A tryptophan sits among the greasy side chains of calerythrin, a bacterial calcium-binding protein, at a spot where several residues of a designed binder converge. That binder was a 63-residue pair of helices, altered one change at a time, with each candidate compared against the working design, the best found up to that point. All structures and binding outcomes here are computational predictions, not measurements, and experiments might tell a different story.

The target sequence: MTTAIASDRLKKRFDRWDFDGNGALERADFEKEAQHIAEAFGKDAGAAEVQTLKNAFGGLFDYLAKEAGVGSDGSLTEEQFIRVTENLIFEQGEASFNRVLGPVVKGTWGMCDKNADGQINADEFAAWLTALGMSKAEAAEAFNQVDTNGNGELSLDELLTAVRDFHFGRLDVELLG

The starting binder: SSRAFETMMKMLQALKNIFAERTRELLEGVASEERIQDAIRRVSNPLDFLMDWVYIAYVRANQ

Co-folded model of the target and the binder:
Amino acid sequence: MTTAIASDRLKKRFDRWDFDGNGALERADFEKEAQHIAEAFGKDAGAAEVQTLKNAFGGLFDYLAKEAGVGSDGSLTEEQFIRVTENLIFEQGEASFNRVLGPVVKGTWGMCDKNADGQINADEFAAWLTALGMSKAEAAEAFNQVDTNGNGELSLDELLTAVRDFHFGRLDVELLG
Amino acid sequence: SSRAFETMMKMLQALKNIFAERTRELLEGVASEERIQDAIRRVSNPLDFLMDWVYIAYVRANQ
Repeated sequence: MTTAIASDRLKKRFDRWDFDGNGALERADFEKEAQHIAEAFGKDAGAAEVQTLKNAFGGLFDYLAKEAGVGSDGSLTEEQFIRVTENLIFEQGEASFNRVLGPVVKGTWGMCDKNADGQINADEFAAWLTALGMSKAEAAEAFNQVDTNGNGELSLDELLTAVRDFHFGRLDVELLG
Repeated sequence: SSRAFETMMKMLQALKNIFAERTRELLEGVASEERIQDAIRRVSNPLDFLMDWVYIAYVRANQ
């Protein structure tokens, strides 16, 4: 059963993407979000990275629609969106997590990432962890557990893997606390 | 554990802050403040959704 707090968070997500306020999300709404992000950065609509971002958002819709029992040309009500998102949160399908959210986060970072390499500066990440209340020792330990390559830069893929491992109960307790 | 949850949320917030900083760096001097704020909100939204997943899973586990 959905808690009131969980429903409120997911309602905010639904409302953010229901651009015309008609109580229904369609594939076009997700593609519009990708378009709006691309436009904010002045990207050409025909650029490969813009199509990649559109495909990522479209894929998210397609997955949610399939789980709701509607077609890709159908729509999701708020109730359907909340229900299928909760099912995904509590589902043990690791591939679904990577397929649904990973491409969206990576595509969005690609708009911000001058180098288009998916790398995040380790010192900057650690500095933010410290600013958010972690000790320097805790921040270093958290970084070391995520930085599996040992190259001094944090890849977005490594961070998303850590989130997935936390979500599915496989992450080392000492890393997280 | 609540410590593990708080650490993960801080890691995601740090990432969200980095997205916002990079967005401002690219658009400062080229776009209006209104456009910059809108871009930050939009690039933050997928991370907010991911944080919702982590939060909801945690709350259920501790009911």

The binder's first helix ran past that tryptophan, the target's W109, and its neighbors F125 and W128. The second stretched from the target's F41 toward F97 and the arginines R9 and R13.

## Candidate 1: L47I

L47I was expected to leave affinity about the same, and the starting binder remained the working design. Leucine, in the second helix, had rested against the target's V105, while isoleucine found no steady partner. Small gains nearby, including binder P46 against target T108, may have offset the loss.

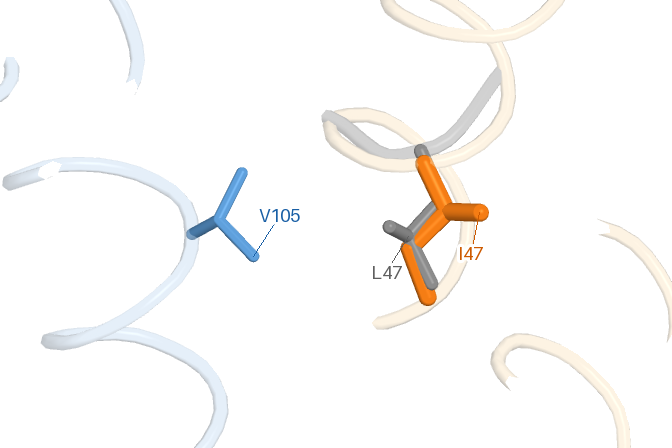
L47I beside the target's V105, with the old side chain in gray, the new one in orange and target residues in blue. Each close-up shows one of several predicted models, with close polar atoms joined by dashes; a bond that most other predictions lack is treated as absent in the text.

## Candidate 2: W53L

The model predicted that W53L would enhance affinity, making it the new working design. Tryptophan had spread across the target's T85, L88, I89, F97 and L101. Leucine kept I89 and reached H167, and farther along the second helix, binder A39 settled against target A40 and F41. A shorter contact list hardly explains a gain, though the smaller side chain may have let the helix seat more comfortably.

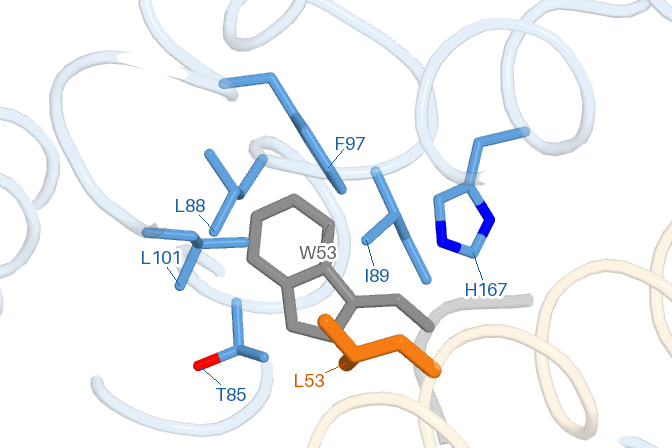
W53L among the target's T85, L88, I89, F97, L101 and H167.

## Candidate 3: R3S

R3S made no real difference to predicted affinity and was set aside. In the working design, this arginine near the binder's N-terminus only grazed the target's E138 and L175. Serine brushed L176 and G177 just as lightly, suggesting that little depended on the position.

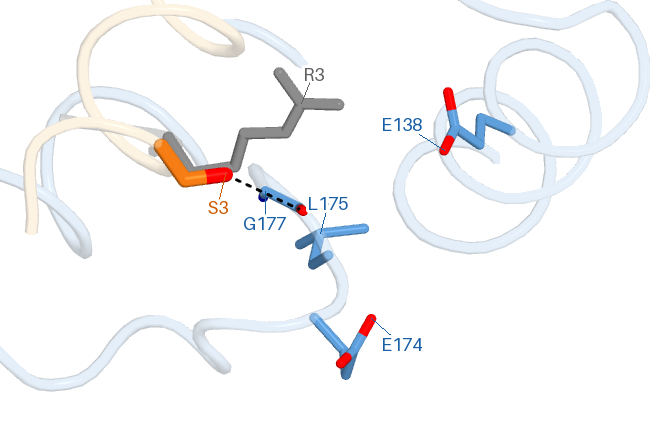
R3S near the target's E138, E174, L175 and G177.

## Candidate 4: V43Y

V43Y was expected to reduce affinity sharply, so valine stayed. It had nestled between the target's F41 and T108, whereas tyrosine made only glancing contact with I37 and T108. A space suited to a compact, branched side chain probably could not hold an aromatic ring.

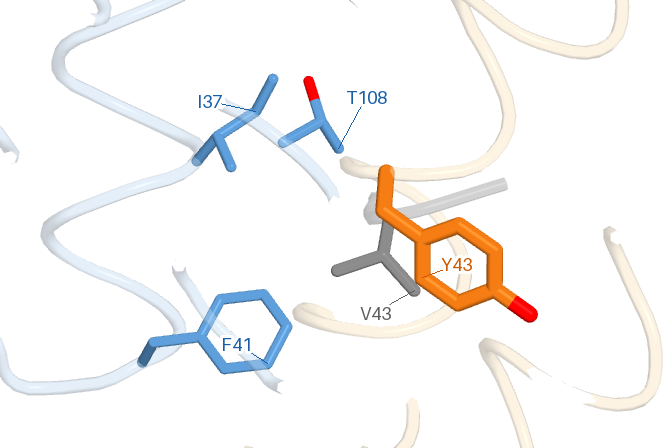
V43Y with the target's I37, F41 and T108.

## Candidate 5: I18V

With I18V, expected affinity held steady, and the working design did not change. Isoleucine, in the first helix, had touched the target's W109, I120, E124, F125 and W128. Valine, one carbon smaller, retained only W109 and I120. Binder A14 picked up W128, which perhaps helped compensate.

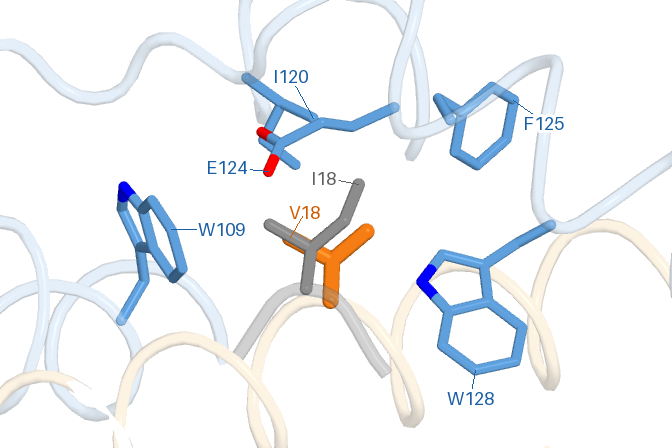
I18V surrounded by the target's W109, I120, E124, F125 and W128.

## Candidate 6: L12K

Predicted affinity fell with L12K, and the change was dropped. Lysine actually made firmer contact with the target's V163 than leucine had, but other first-helix residues lost their hold on target F166, A162 and I120. A charge beside this nonpolar surface may have cost more than the closer fit returned.

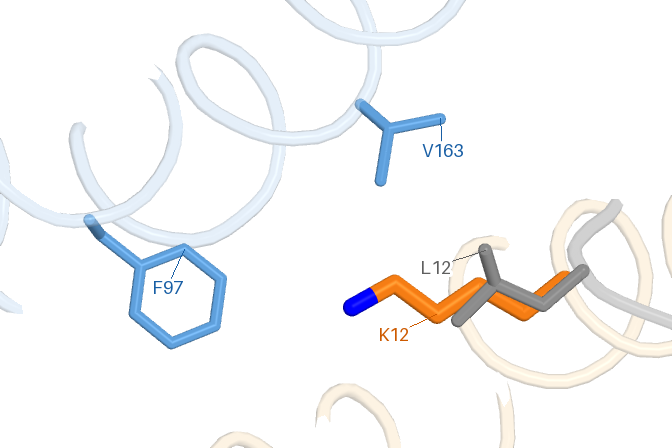
L12K next to the target's F97 and V163.

## Candidate 7: R42H

R42H was expected neither to enhance nor to reduce affinity, and it was not kept. Arginine had lain along the target's H36 and I37. Histidine retained H36, reached the target's F19 and formed a hydrogen bond to E33, while binder A39 slipped away from target A40 and F41. It looked like an even trade at a fairly polar part of the site.

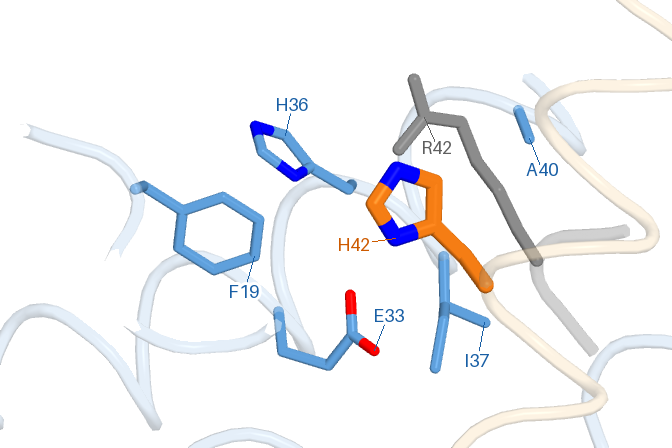
R42H with the target's F19, E33, H36, I37 and A40.

## Candidate 8: L47K

A large drop in predicted affinity ruled out L47K. Leucine had been in light contact with the target's V105. Lysine leaned on W109 instead and the whole binder shifted, separating its I18 and R22 from that tryptophan. Since isoleucine had been tolerated here, the likely trouble was a long, charged side chain in hydrophobic surroundings.

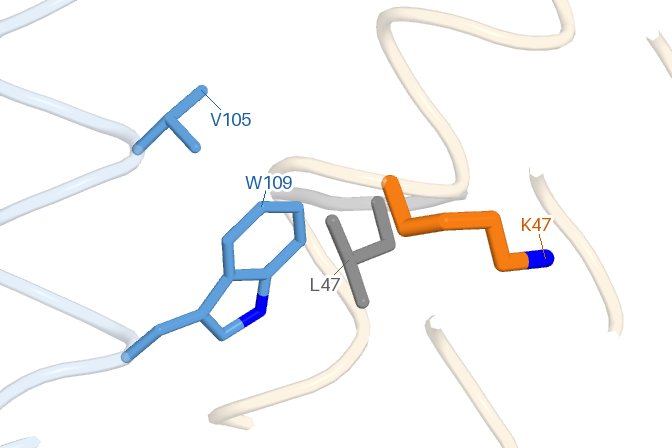
L47K beside the target's V105 and W109.

## Candidate 9: F49M

F49M was expected to reduce affinity and went no further. The second-helix phenylalanine had pressed against the target's R13, W17 and T85, all of which methionine merely skimmed. A flat ring can lie against both tryptophan and arginine, and a thin, flexible chain was apparently a poor substitute.

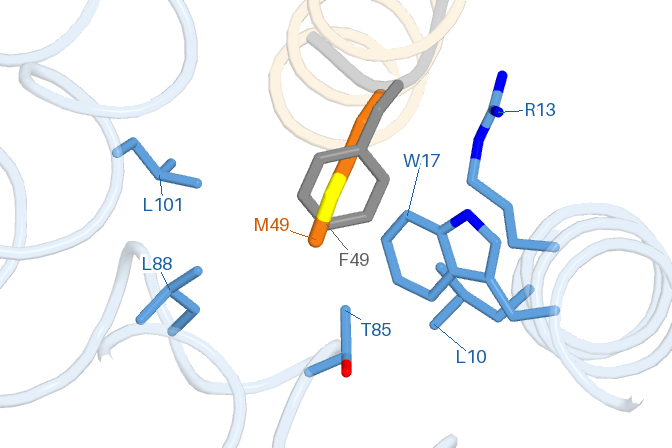
F49M near the target's L10, R13, W17, T85, L88 and L101.

## Candidate 10: F19M

For F19M, the prediction was essentially unchanged affinity, so phenylalanine remained. Methionine met the same target residues from the first helix, namely T108, W109 and C112. Unlike binder position 49, this spot seemed content with nonpolar bulk whether or not it came as a ring.

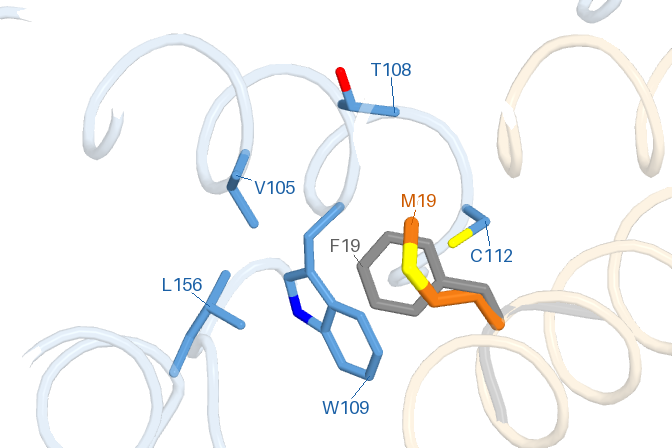
F19M among the target's V105, T108, W109, C112 and L156.

## Candidate 11: V54F

V54F was expected to enhance affinity, and it joined W53L in the working design. Valine had touched the target's F166, while phenylalanine extended to F97, V163 and H167. The first helix adjusted too, with binder T7 meeting target F166 and binder M8 meeting H167. The ring plausibly filled a largely hydrophobic space that valine had been too short to occupy.

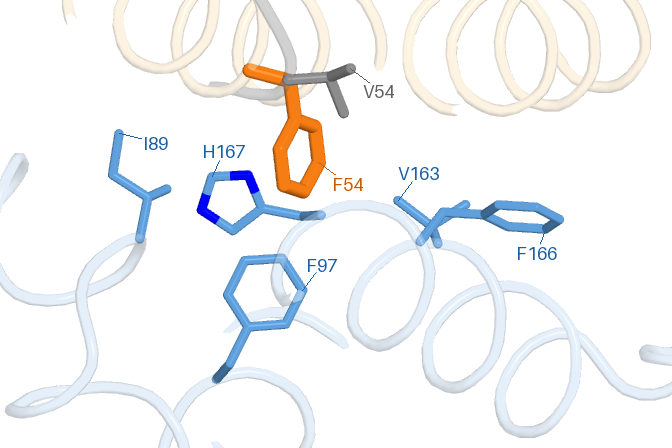
V54F with the target's I89, F97, V163, F166 and H167.

## Candidate 12: D48I

D48I left predicted affinity roughly where it was and was not adopted. Aspartate and isoleucine alike sat at the fringe of the target's R13, so the added hydrophobic surface had little to cover. Binder D52 lost its salt bridge to that arginine with no evident penalty.

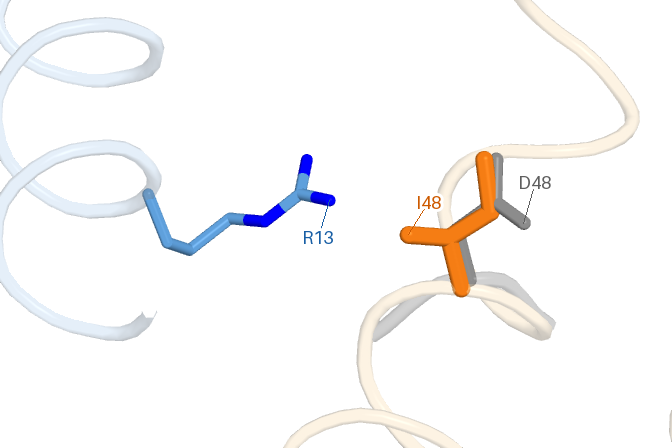
D48I beside the target's R13.

## Candidate 13: L15Q

The expected effect of L15Q was to reduce affinity, and leucine was retained. From the middle of the first helix it had fitted against the target's I120 and L156, both of which glutamine gave up for L159. A polar amide was probably ill suited to an oily pocket with little to satisfy its hydrogen bonds.

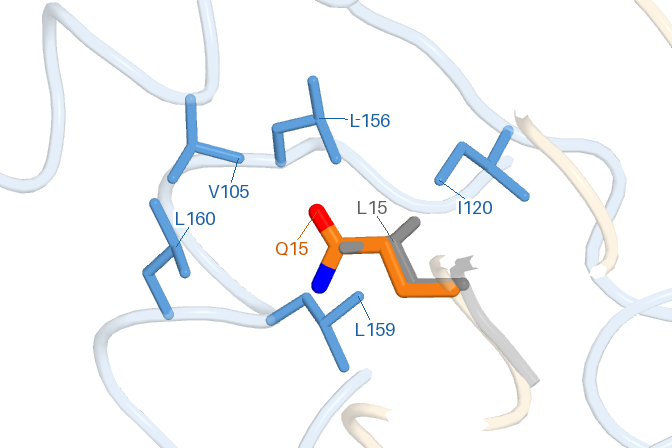
L15Q among the target's V105, I120, L156, L159 and L160.

## Candidate 14: T23K

T23K was expected to reduce affinity substantially, leaving the working design as it was. Threonine had sat against the target's F41. Lysine touched both F41 and A40, but binder L27 and A39 lost contact with F41. The longer, charged side chain may have disrupted the way both helices gathered around that ring.

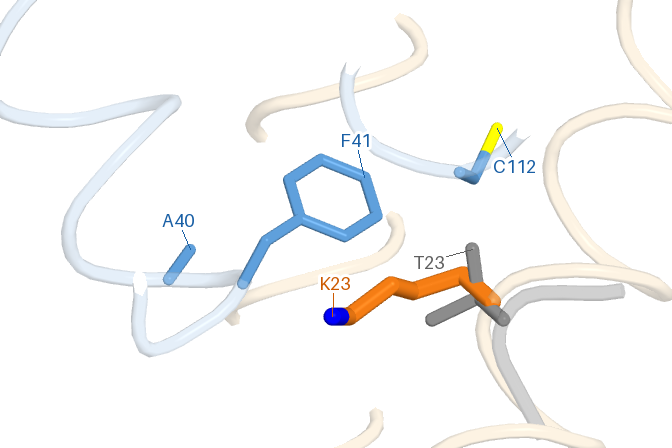
T23K near the target's A40, F41 and C112.

## Candidate 15: L50Y

L50Y lowered predicted affinity and was discarded. Leucine had rested on the target's L101. Tyrosine kept that contact, added F97, V105 and L160, and made a hydrogen bond to N98. Those additions do not account for the decline, although crowding is possible, since binder F19 came away from target L156.

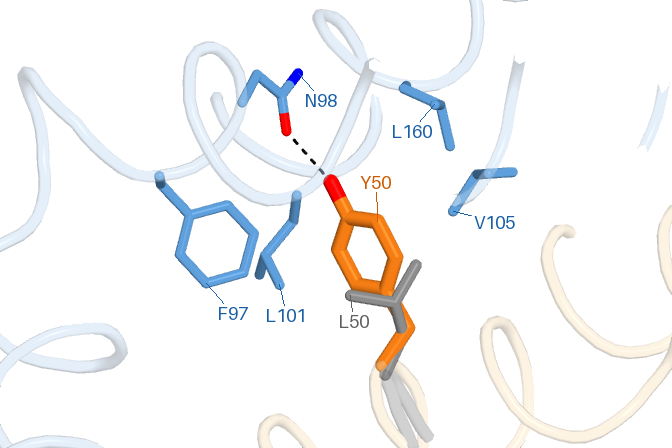
L50Y with the target's F97, N98, L101, V105 and L160.

## Candidate 16: N45T

No appreciable shift in affinity was expected from N45T, so asparagine stayed in the second helix. Threonine preserved its hydrogen bond to the target's E33 and added a contact with W17. Either small polar side chain seemed able to do the job.

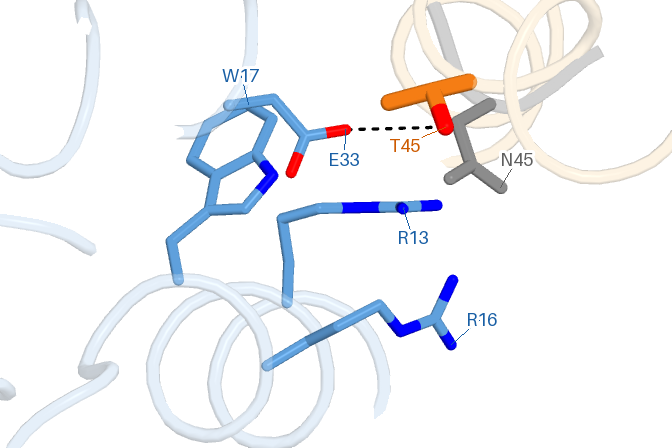
N45T beside the target's R13, R16, W17 and E33.

## Candidate 17: L15F

L15F was expected to reduce affinity and was not carried forward. Phenylalanine maintained leucine's contacts with the target's I120 and L156 and added L159, so lost contacts were not the explanation. Taken with the glutamine result, this suggested a pocket sensitive to size and shape as well as polarity.

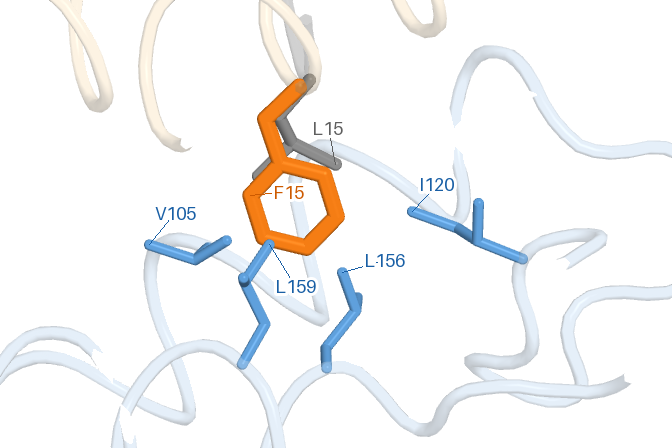
L15F among the target's V105, I120, L156 and L159.

## Candidate 18: F19E

Predicted affinity dropped steeply with F19E, and the working design stood. Phenylalanine had been tucked against the target's T108, W109 and L156. With glutamate, the model could not place the binder reliably, so no new contacts could be read. Given that methionine had been accepted, burying a negative charge was the probable obstacle.

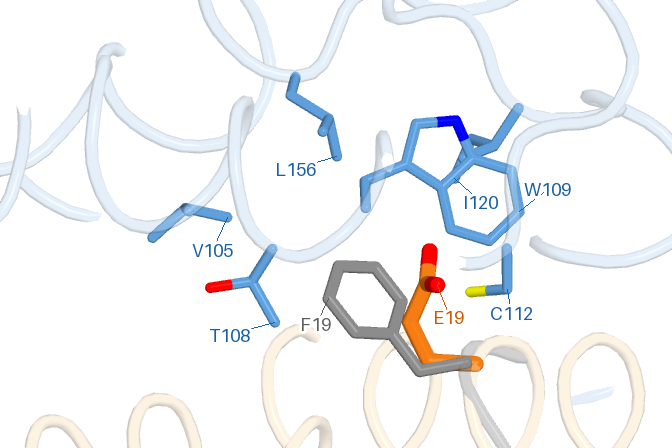
F19E laid onto the working design's pose, with the target's V105, T108, W109, C112, I120 and L156.

## What calerythrin wants from a binder

The best design overall was candidate 11, carrying W53L+V54F. It was expected to bind far more strongly than the starting binder, and its interface was modelled with confidence.

The final sequence: SSRAFETMMKMLQALKNIFAERTRELLEGVASEERIQDAIRRVSNPLDFLMDLFYIAYVRANQ

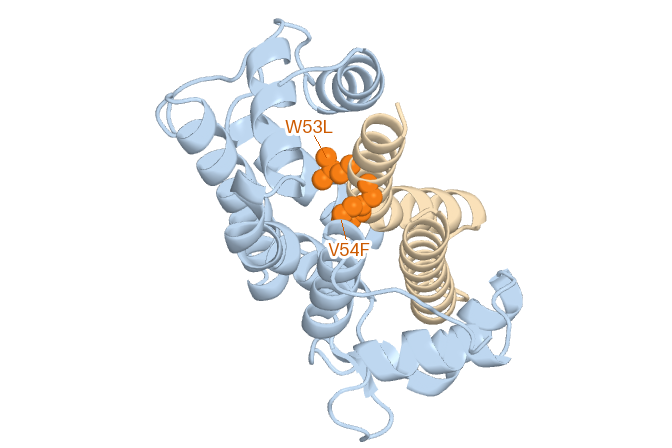
The final complex, with the target in pale blue, the binder in pale orange and the side chains that differ from the start as orange spheres.

The predictions favored a hydrophobic face with each side chain sized to its spot. On the binder's first helix, that meant leucine at 15 against target I120 and L156, and phenylalanine or methionine at 19 against W109. On the second, it meant compact valine at 43, leucine at 50 and 53, and phenylalanine at both 49, beside target R13 and W17, and 54, beside F97, V163 and H167.

Binder positions 3, 42, 45 and 48 accepted the alternatives tried, as did 18 and 47 when the replacement was a similar nonpolar residue. The predictions argued against charge at 12, 19, 23 and 47, a polar side chain at 15, and bulky rings at 15, 43 and 50. Touching more of the target was no guarantee of higher predicted affinity, and the favored design paired a smaller side chain at one position with a larger one next door.